# Fitting a minibinder to serine O-acetyltransferase

An arginine, with its long, positively charged side chain, stands on a loop of serine O-acetyltransferase from Bacteroidota. Around it lie glycine-rich loops, short strands and several hydrophobic side chains. This is the site for our 85-residue helical minibinder.

Target sequence: MPVLPRILSEYAHRNTGTDIHPAATIGVPFMIDHSTGIVIGATAIIGNNVSIYQGVTLGALQVAKELAETKRHPTVEDNVIIYARTTILGGRTVIGRNSIIGGSVFLTKSVEPYSNVFNTHQLRITPSEKV

Starting binder: SSDIVELFGTIADVQSRENQYMFVKNMLRAIQNKGSKTAKRLKKRARLVMRMLKKGASKKELREGFKELAEDFEAYVEDEERAEQ

Computed backbone of the complex, before any changes:
């Protein structure tokens, strides 16, 4: 079982080394790994007691801007944990409350409350090729 | 410019090479079972950008690669949205 690093609790507004848009709506408490790479877009809505690990992106999916949609970034409901390097895109994408999103997941669709979302890995064994 | 192009530009400008690689790899995994023409083009582009990252391409080259990737992702998303209607 991997050992998770210690996580320091920090408010989003003090993480100037990440790309968290100041217009995002973020509840309390909010925990992020300040060490790198979080992107949170301007219309993201983050509920209370949310944890987000390094490299996580809450981004837009809108292709054309001719429509006057104002909500372009995901909603993350209360008590959600999003593990490292996960990408969640779209203004209609909602991560339902009390869900756990594993590392390295790429989502463009909503997740129901109380869900566990993880990638699965299978070993890939291939013959070695000469360089 | 579209929101997707801006996002991919931010990834290219802000993220470490490792995070850039994982972003593209995670996207490729998510679409691996898609077979449309736009999906196939996107997968080929994603693999190209991953190779650029492994070989240490310049920031300028990566920015162009991510822009092209974003354009292919846009085409893919548009196709997926039409198929759902």
């Amino acid at each position: 079982m991997p050992v998770l690093p210690r996580i320091l609790s920090e408010y989003a507004h003090r993480n100037t080394g990440t790309d968290i848009h100041p217009a995002a709506t973020i509840g309390v408490p909010f925990m992020i790994d300040h060490s790198t790479g979080i992107v949170i877009g301007a219309t993201a809505i983050i509920g209370n007691n949310v944890s987000i690990y390094q490299g996580v992106t809450l981004g837009a999916l809108q292709v054309a801007k001719e429509l006057a949609e104002t909500k372009r970034h995901p909603t993350v409901e209360d008590n959600v944990i999003i593990y490292a390097r996960t990408t969640i895109l779209g203004g209609r994408t909602v991560i339902g409350r009390n869900s756990i999103i594993g590392g390295s997941v790429f989502l463009t669709k909503s997740v129901e409350p109380y869900s566990n979302v993880f990638n699965t890995h299978q070993l890939r064994i291939t013959p070695s090729e000469k360089v | 410019s579209s929101d997707i192009v801006e996002l991919f530009g931010t990834i290219a400008d802000v993220q470490s090479r490792e995070n850039q690689y994982m972003f593209v790899k995670n996207m490729l995994r998510a679409i691996q079972n898609k077979g449309s023409k736009t999906a196939k083009r996107l997968k080929k582009r994603a693999r190209l950008v991953m190779r650029m990252l492994k070989k240490g391409a310049s920031k300028k080259e990566l920015r162009e690669g991510f822009k092209e990737l974003a354009e292919d992702f846009e085409a893919y998303v548009e196709d997926e949205e039409r198929a759902e209607q």

Nothing here is measured in a lab: every structure and outcome is a computer prediction. Each step makes one or more substitutions in the best design so far and is compared with that design.

## 1. What do I4M, N26G, F73M and E84R do to predicted affinity?

They reduce it sharply, and the starting design stays. The variant cannot be placed reliably, so only the old contacts can guide us.

The binder's Ile4 and Phe73 both rest on target Leu61, with Phe73 also reaching Leu89 and Phe106. Binder Asn26 hydrogen-bonds to the backbone of target Arg85, which glycine has no side chain to do. E84R turns a salt-bridge partner of target Lys109 into a like charge. Any of these changes could contribute.

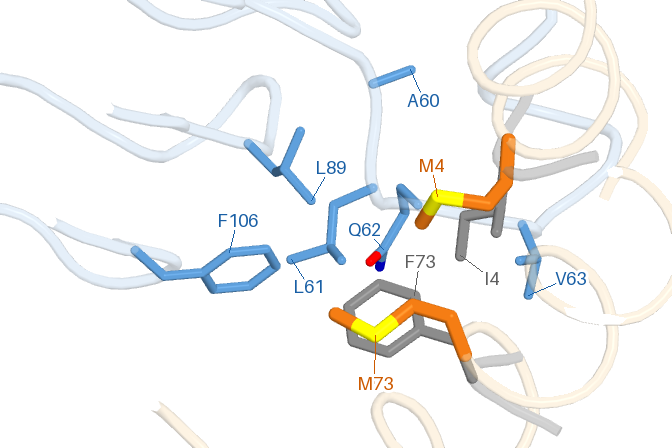
F73M and I4M near target Leu61, Leu89 and Phe106, with old side chains in gray, new ones in orange and target residues in blue. The close-ups each come from a single predicted structure, whose polar contacts are dashed; the text counts only contacts that most of the models share.

## 2. Is Q15R positive, negative or null for predicted affinity?

Null, most likely, so it is not kept. Gln15, on a binder loop, hydrogen-bonds to the backbone of target Gly37. Arginine holds that bond and adds others to Thr57 and the backbone of Gly55 and Val56, while binder Asp3 loses touch with target Gln62. A richer hydrogen-bond network does not guarantee a better prediction.

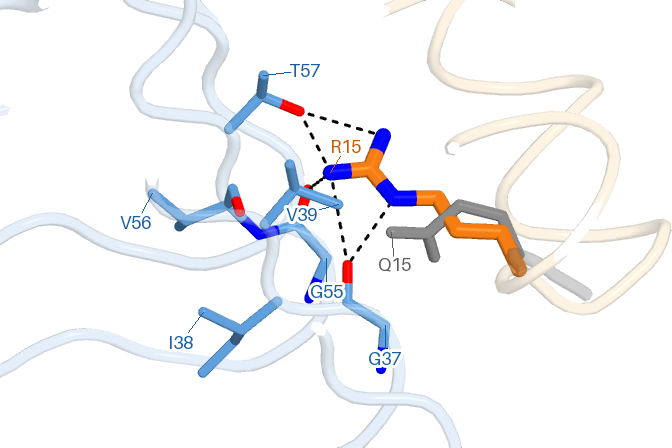
Q15R beside target Gly37, Gly55, Val56 and Thr57.

## 3. Would L48K hurt the binder's grip?

No, predicted binding holds about steady, and Leu48 stays. Neither leucine nor lysine at this spot in the binder's third helix makes lasting contact with the target, which probably explains why the new charge matters so little.

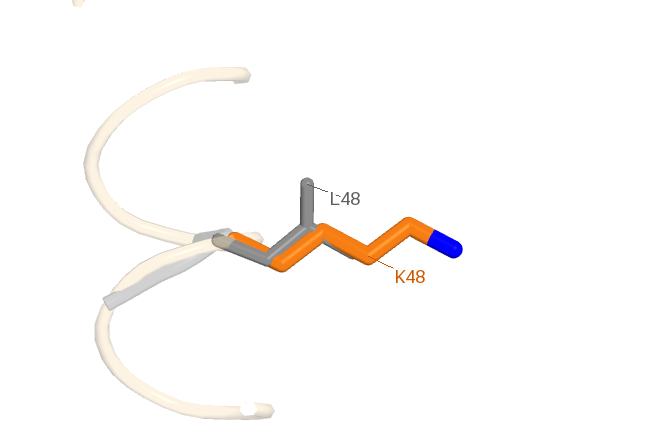
L48K, with no target residue close enough to draw.

## 4. Is there any binding benefit from F23L?

None: it is a predicted liability and is dropped. Phe23, in the binder's second helix, lies against target Thr87 and Phe106. Leucine only grazes these and Thr57. It is still hydrophobic, but apparently lacks the reach and broad, flat face that let the ring cover this patch.

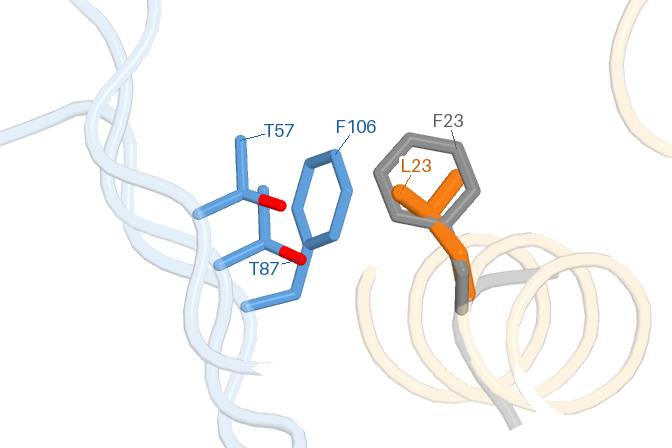
F23L with target Thr57, Thr87 and Phe106.

## 5. Do A12L and N19D make a better, worse or equivalent binder?

A better one, by prediction, and both are carried forward. Binder Asn19 hydrogen-bonds to target Arg85. Aspartate, similar in shape but negatively charged, makes that a salt bridge, alongside the one from binder Glu18.

Position 12, in the first helix, has no lasting target contact before or after, though nearby binder Val14 now settles against target Thr18, Gly37 and Val39. The salt bridge is an appealing explanation, but neither substitution is tested alone.

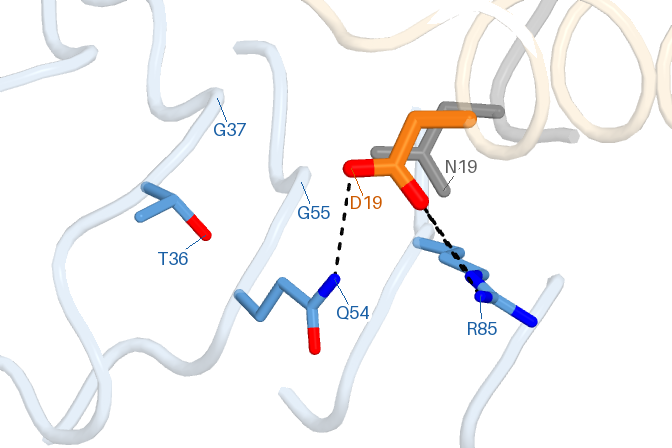
N19D near target Arg85, Gly37 and Gly55.

## 6. What happens to affinity with Q32E and E64K?

The prediction hardly moves, and the pair is set aside. Binder position 32 is in a loop and position 64 in the fourth helix. Neither engages the target in either form, so the altered charges seem to have no partner across the interface.

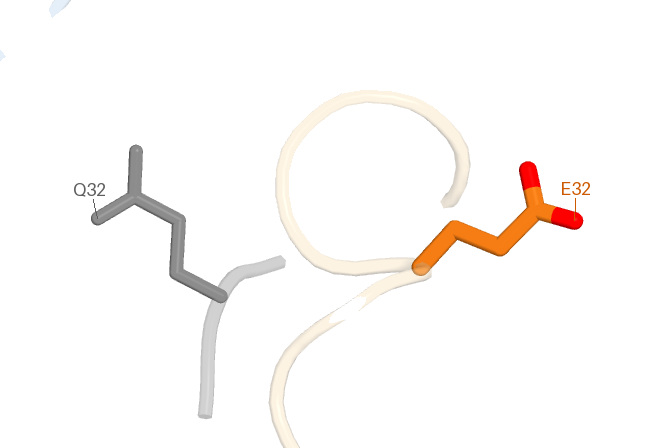
Q32E, with the old binder laid onto the new pose and no target residue close enough to draw.

## 7. How do I4L, Q15M, E61D and F73L rate for affinity?

Strongly negative in the prediction, so none is kept. In the best design so far, binder Gln15 hydrogen-bonds to target Thr57 and the backbone of Gly37 and Gly55. Methionine has no comparable donor and merely brushes them.

Shrinking binder Phe73 to leucine gives up target Leu61 and leaves only faint contact with Leu89 and Phe106. Binder Leu4 still meets target Leu61, and the binder's position 61 stays clear of the interface. Positions 15 and 73 are the likeliest causes, though their effects cannot be separated.

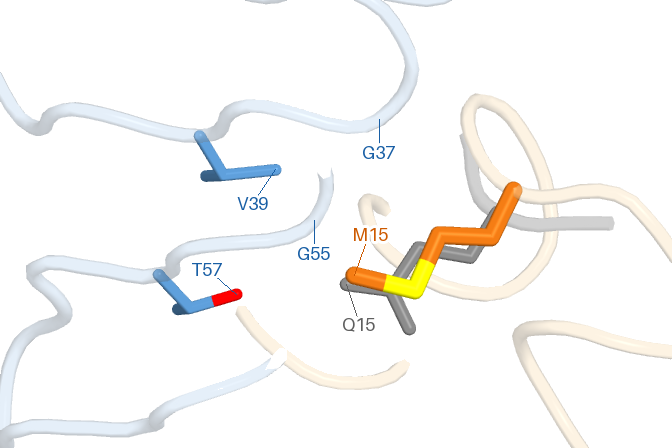
Q15M beside target Gly37, Gly55 and Thr57.

## 8. Would D19V, F23Y, M27Q and E81K weaken binding?

Yes, the prediction is far worse, with no dependable bound arrangement, and all are dropped. Valine at binder position 19 cannot form a salt bridge with target Arg85. F23Y and M27Q put polar groups on side chains that lie against target Phe106, where burying them may be costly. Binder Glu81 only skims target Val63, so it has less to lose. No single substitution can be blamed.

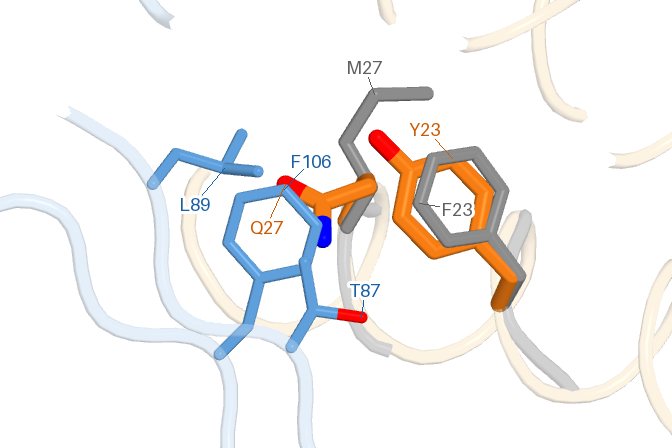
F23Y and M27Q, laid onto the earlier design's pose, near target Thr87, Leu89 and Phe106.

## 9. Does binding gain from D3W, Q15R, E18G and N26S?

No, the set is predicted to bind worse and is left behind. In the binder's first helix, Trp3 spreads across target Ala60, Gln62, Lys65, Ala68 and Arg72, but gives up aspartate's salt bridge with Arg72. Binder Arg15 makes much the same hydrogen bonds as glutamine.

Target Arg85 loses both its salt bridge with binder Glu18 and its backbone hydrogen bond with binder Asn26. Binder Val14 also loses its contacts. The tryptophan's wider footprint apparently cannot offset these losses.

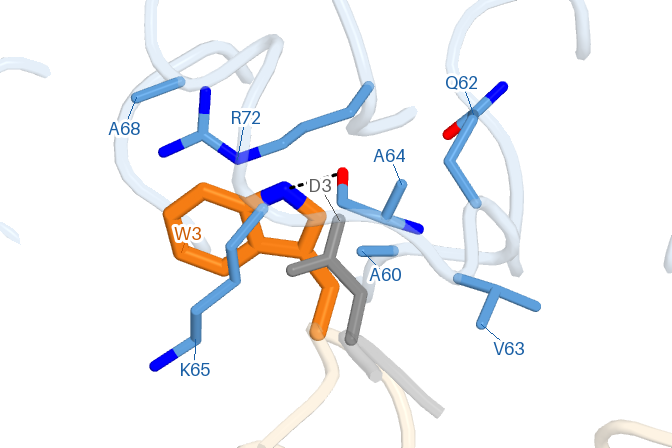
D3W with target Ala60, Gln62, Lys65, Ala68 and Arg72.

## 10. Is the I31V variant better, worse or equivalent?

Equivalent in predicted binding, so Ile31 remains. The substitution trims a methyl group from the binder's second helix, at a position where neither side chain makes steady contact with the target.

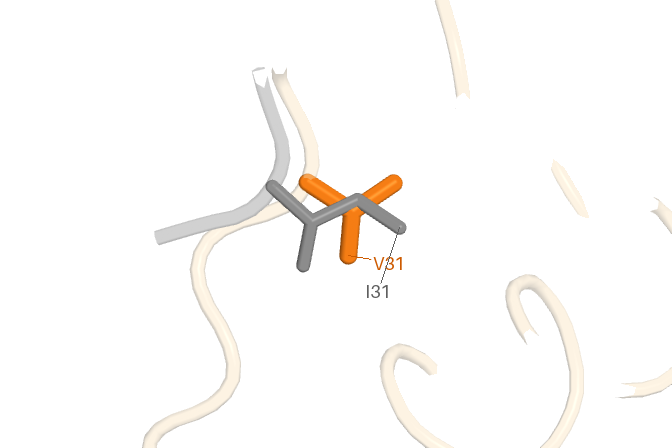
I31V, with no target residue within drawing range.

## 11. What do Q15R, M22A, I31V and Q32E do to affinity?

They raise it in the prediction, and this becomes the best design so far. Binder Arg15 preserves glutamine's hydrogen bonds and also leans on target Gly55. M22A, in the second helix, removes most of that position's contact with target Arg85. Binder positions 31 and 32 remain off the interface.

Q15R, I31V and Q32E all appeared in earlier neutral steps, which makes M22A interesting: a smaller neighbor might give Arg85 room to meet its acidic partners. But M22A is never tested alone, and the contacts do not clearly explain the gain.

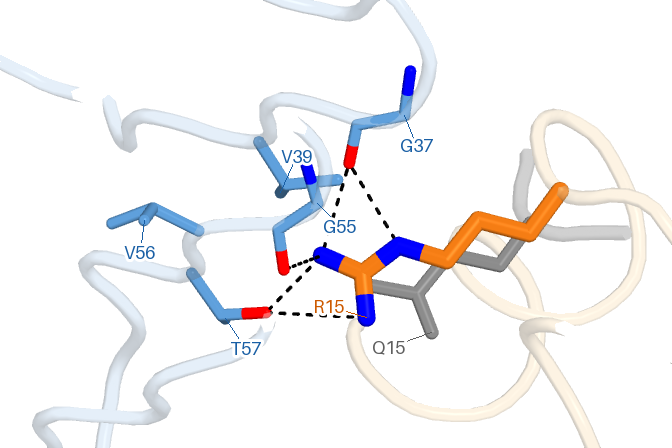
Q15R among target Gly37, Val39, Gly55, Val56 and Thr57.

## 12. Does F23W count as positive, negative or null?

Negative for predicted affinity, by a wide margin, so Phe23 stays. Binder Trp23 hydrogen-bonds to target Thr87 and touches Phe106, which sounds useful. However, binder Asn26 loses its bond to the backbone of target Arg85, and binder Leu7 leaves target Thr57.

The larger ring may push its neighbors out of place. Since leucine also fares worse, this position seems to need a close match in size and shape.

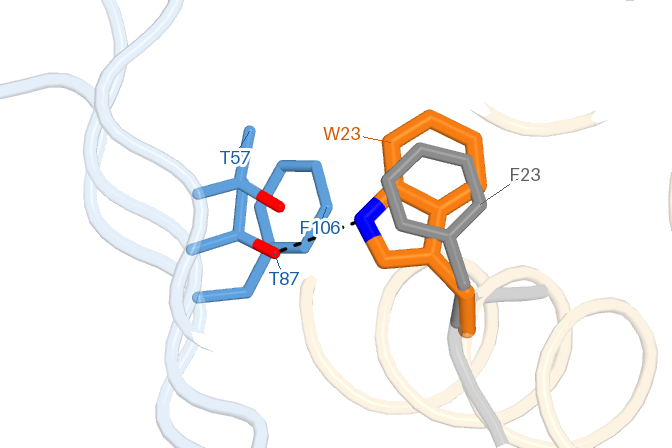
F23W with target Thr57, Thr87 and Phe106.

## 13. Would L7F, M27S, E74D and E84V loosen the binder's hold?

Yes, predicted binding falls steeply and the set is discarded. No trustworthy complex emerges, so the reasons are inferred from the old contacts.

Binder Leu7 sits against target Thr57, where phenylalanine may be too bulky. Serine at binder position 27 is probably too short and polar to replace methionine against target Phe106. E84V removes the charge that pairs with target Lys109. Binder Glu74 has no steady contact to lose in this design.

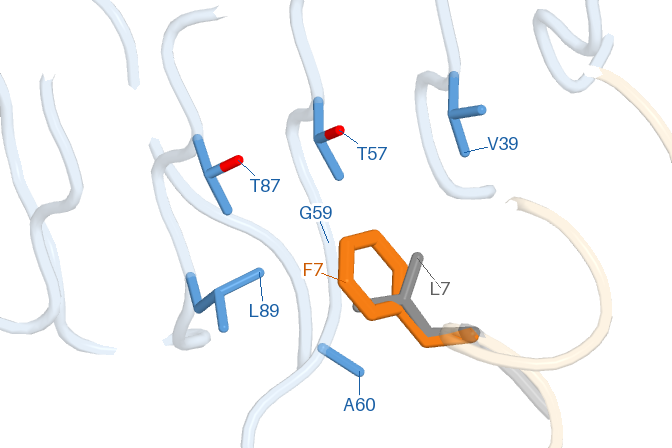
L7F, laid onto the earlier design's pose, near target Val39, Thr57, Gly59 and Leu89.

## 14. Does R15K bring any binding benefit?

Yes, a predicted one, and it is carried forward. Binder Lys15 keeps the hydrogen bonds to target Thr57 and the backbone of Gly37 and Gly55, without arginine's close packing against those glycines.

Binder Val14 gains contact with target Asp19 and Val39, and binder Asn26 with target Phe106, while binder Leu7 and Thr10 lose some contact. Lysine's compact tip may satisfy the same oxygen atoms while letting the surroundings settle better.

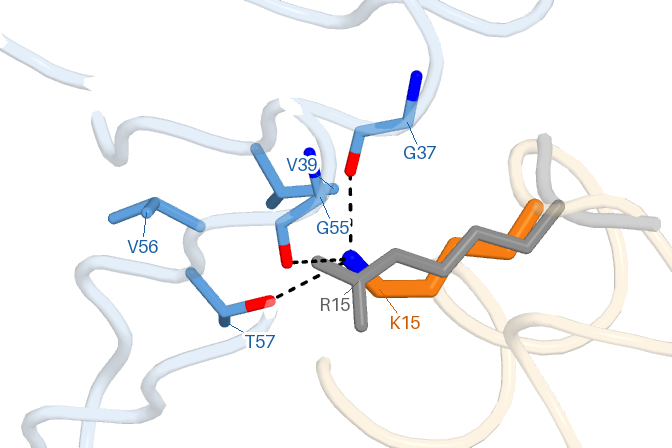
R15K beside target Gly37, Gly55 and Thr57.

## 15. Is the binder better, worse or equivalent with S16P?

About equivalent, the prediction says, and Ser16 stays. Proline in this binder loop adds a contact with target Thr36 where serine has none. Binder Lys15 nestles against target Gly37, but binder Val14 lets go of target Val39. These small changes may simply cancel.

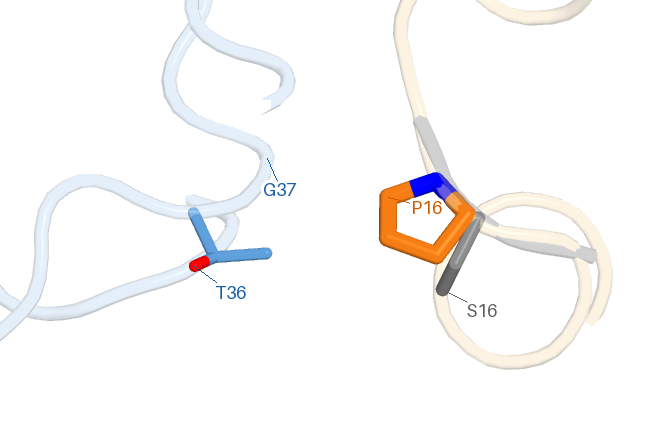
S16P next to target Thr36 and Gly37.

## 16. How does S1A affect affinity?

It leaves predicted affinity essentially alone and is not adopted. The binder's first residue makes no lasting target contact either way, so removing its hydroxyl group probably costs nothing at the interface.

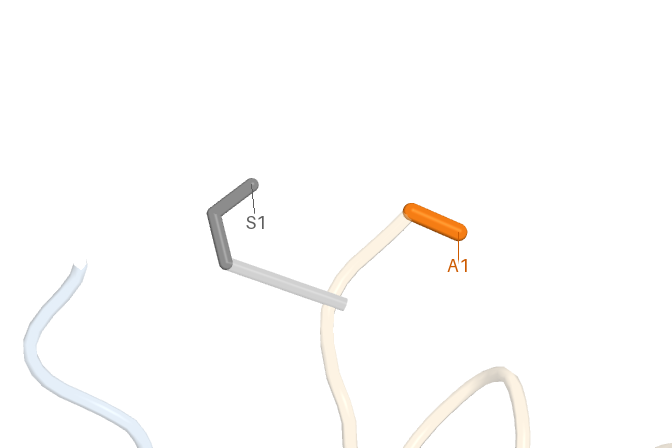
S1A, with the old binder laid onto the new pose and no target residue near enough to show.

## 17. Where does E71K land: positive, negative or null?

Most likely null for predicted binding, so Glu71 stays. This charge reversal in the binder's fourth helix involves no direct target partner. Elsewhere, binder Val14 loses contact with target Gly17, with no evident consequence.

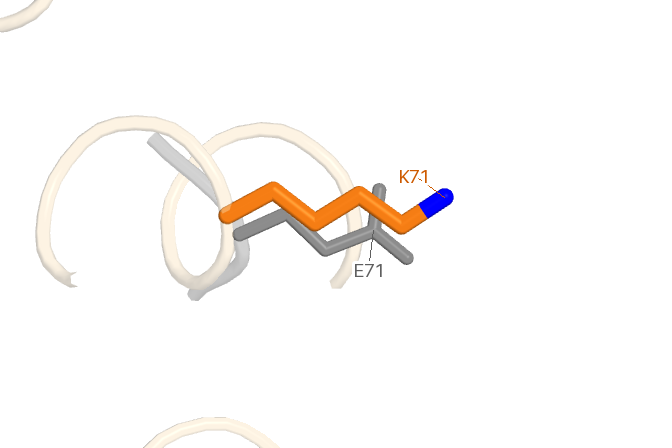
E71K, with no target residue close enough to draw.

## 18. Would D13E hurt the binder's grip?

No, binding is expected to hold steady, and Asp13 stays. Glutamate keeps the charge and adds a little length in the binder's first helix, but neither residue engages the target.

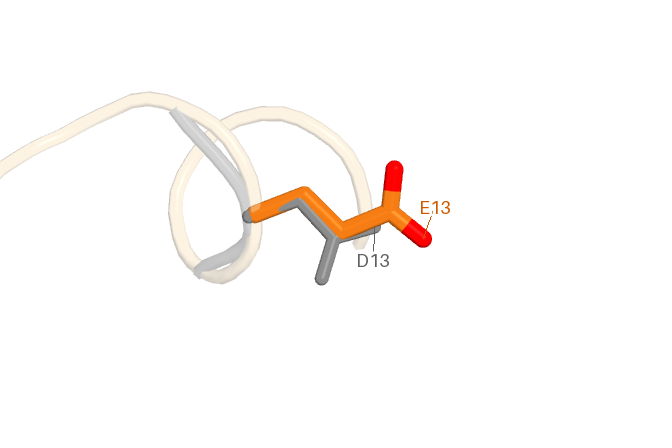
D13E, with no target residue within drawing range.

## What this target wants from a binder

The best design overall comes from step 14 and carries A12L, Q15K, N19D, M22A, I31V and Q32E. It is predicted to bind far better than the starting design, with a confidently modelled interface.

Final binder: SSDIVELFGTILDVKSREDQYAFVKNMLRAVENKGSKTAKRLKKRARLVMRMLKKGASKKELREGFKELAEDFEAYVEDEERAEQ

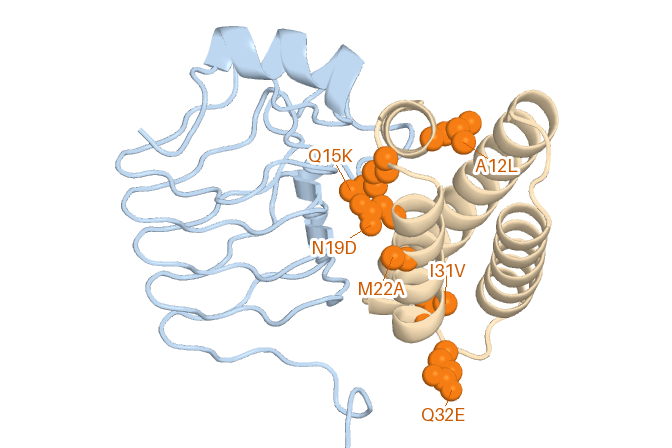
The final complex, with the target in pale blue, the binder in pale orange and side chains that differ from the start as orange spheres.

The predictions favor a well-fitted hydrophobic center. Binder Phe23, Met27, Ala30 and Phe73 gather around target Phe106. Binder Ile4, Phe73 and Val77 cover target Leu61, Leu7 meets target Leu89, and Thr10 and Val14 lie against target Val39. The clearest evidence is at position 23, where phenylalanine beats both leucine and tryptophan. Support for the others comes from modelled contacts or combined substitutions.

Around that center, the predictions favor specific polar partners. Target Arg85 takes acidic side chains at binder positions 18 and 19, plus a hydrogen bond from Asn26 to its backbone. Binder Asp3 and Glu84 pair with target Arg72 and Lys109. Position 15 suits a hydrogen-bond donor that reaches target Gly37, Gly55 and Thr57, with lysine preferred over arginine.

The predictions argue against resizing Phe23 and, less directly, against putting polar groups into the hydrophobic center or giving up salt bridges. Substitutions away from the interface make little difference by themselves, and extra contacts alone are a poor guide to which design is favored.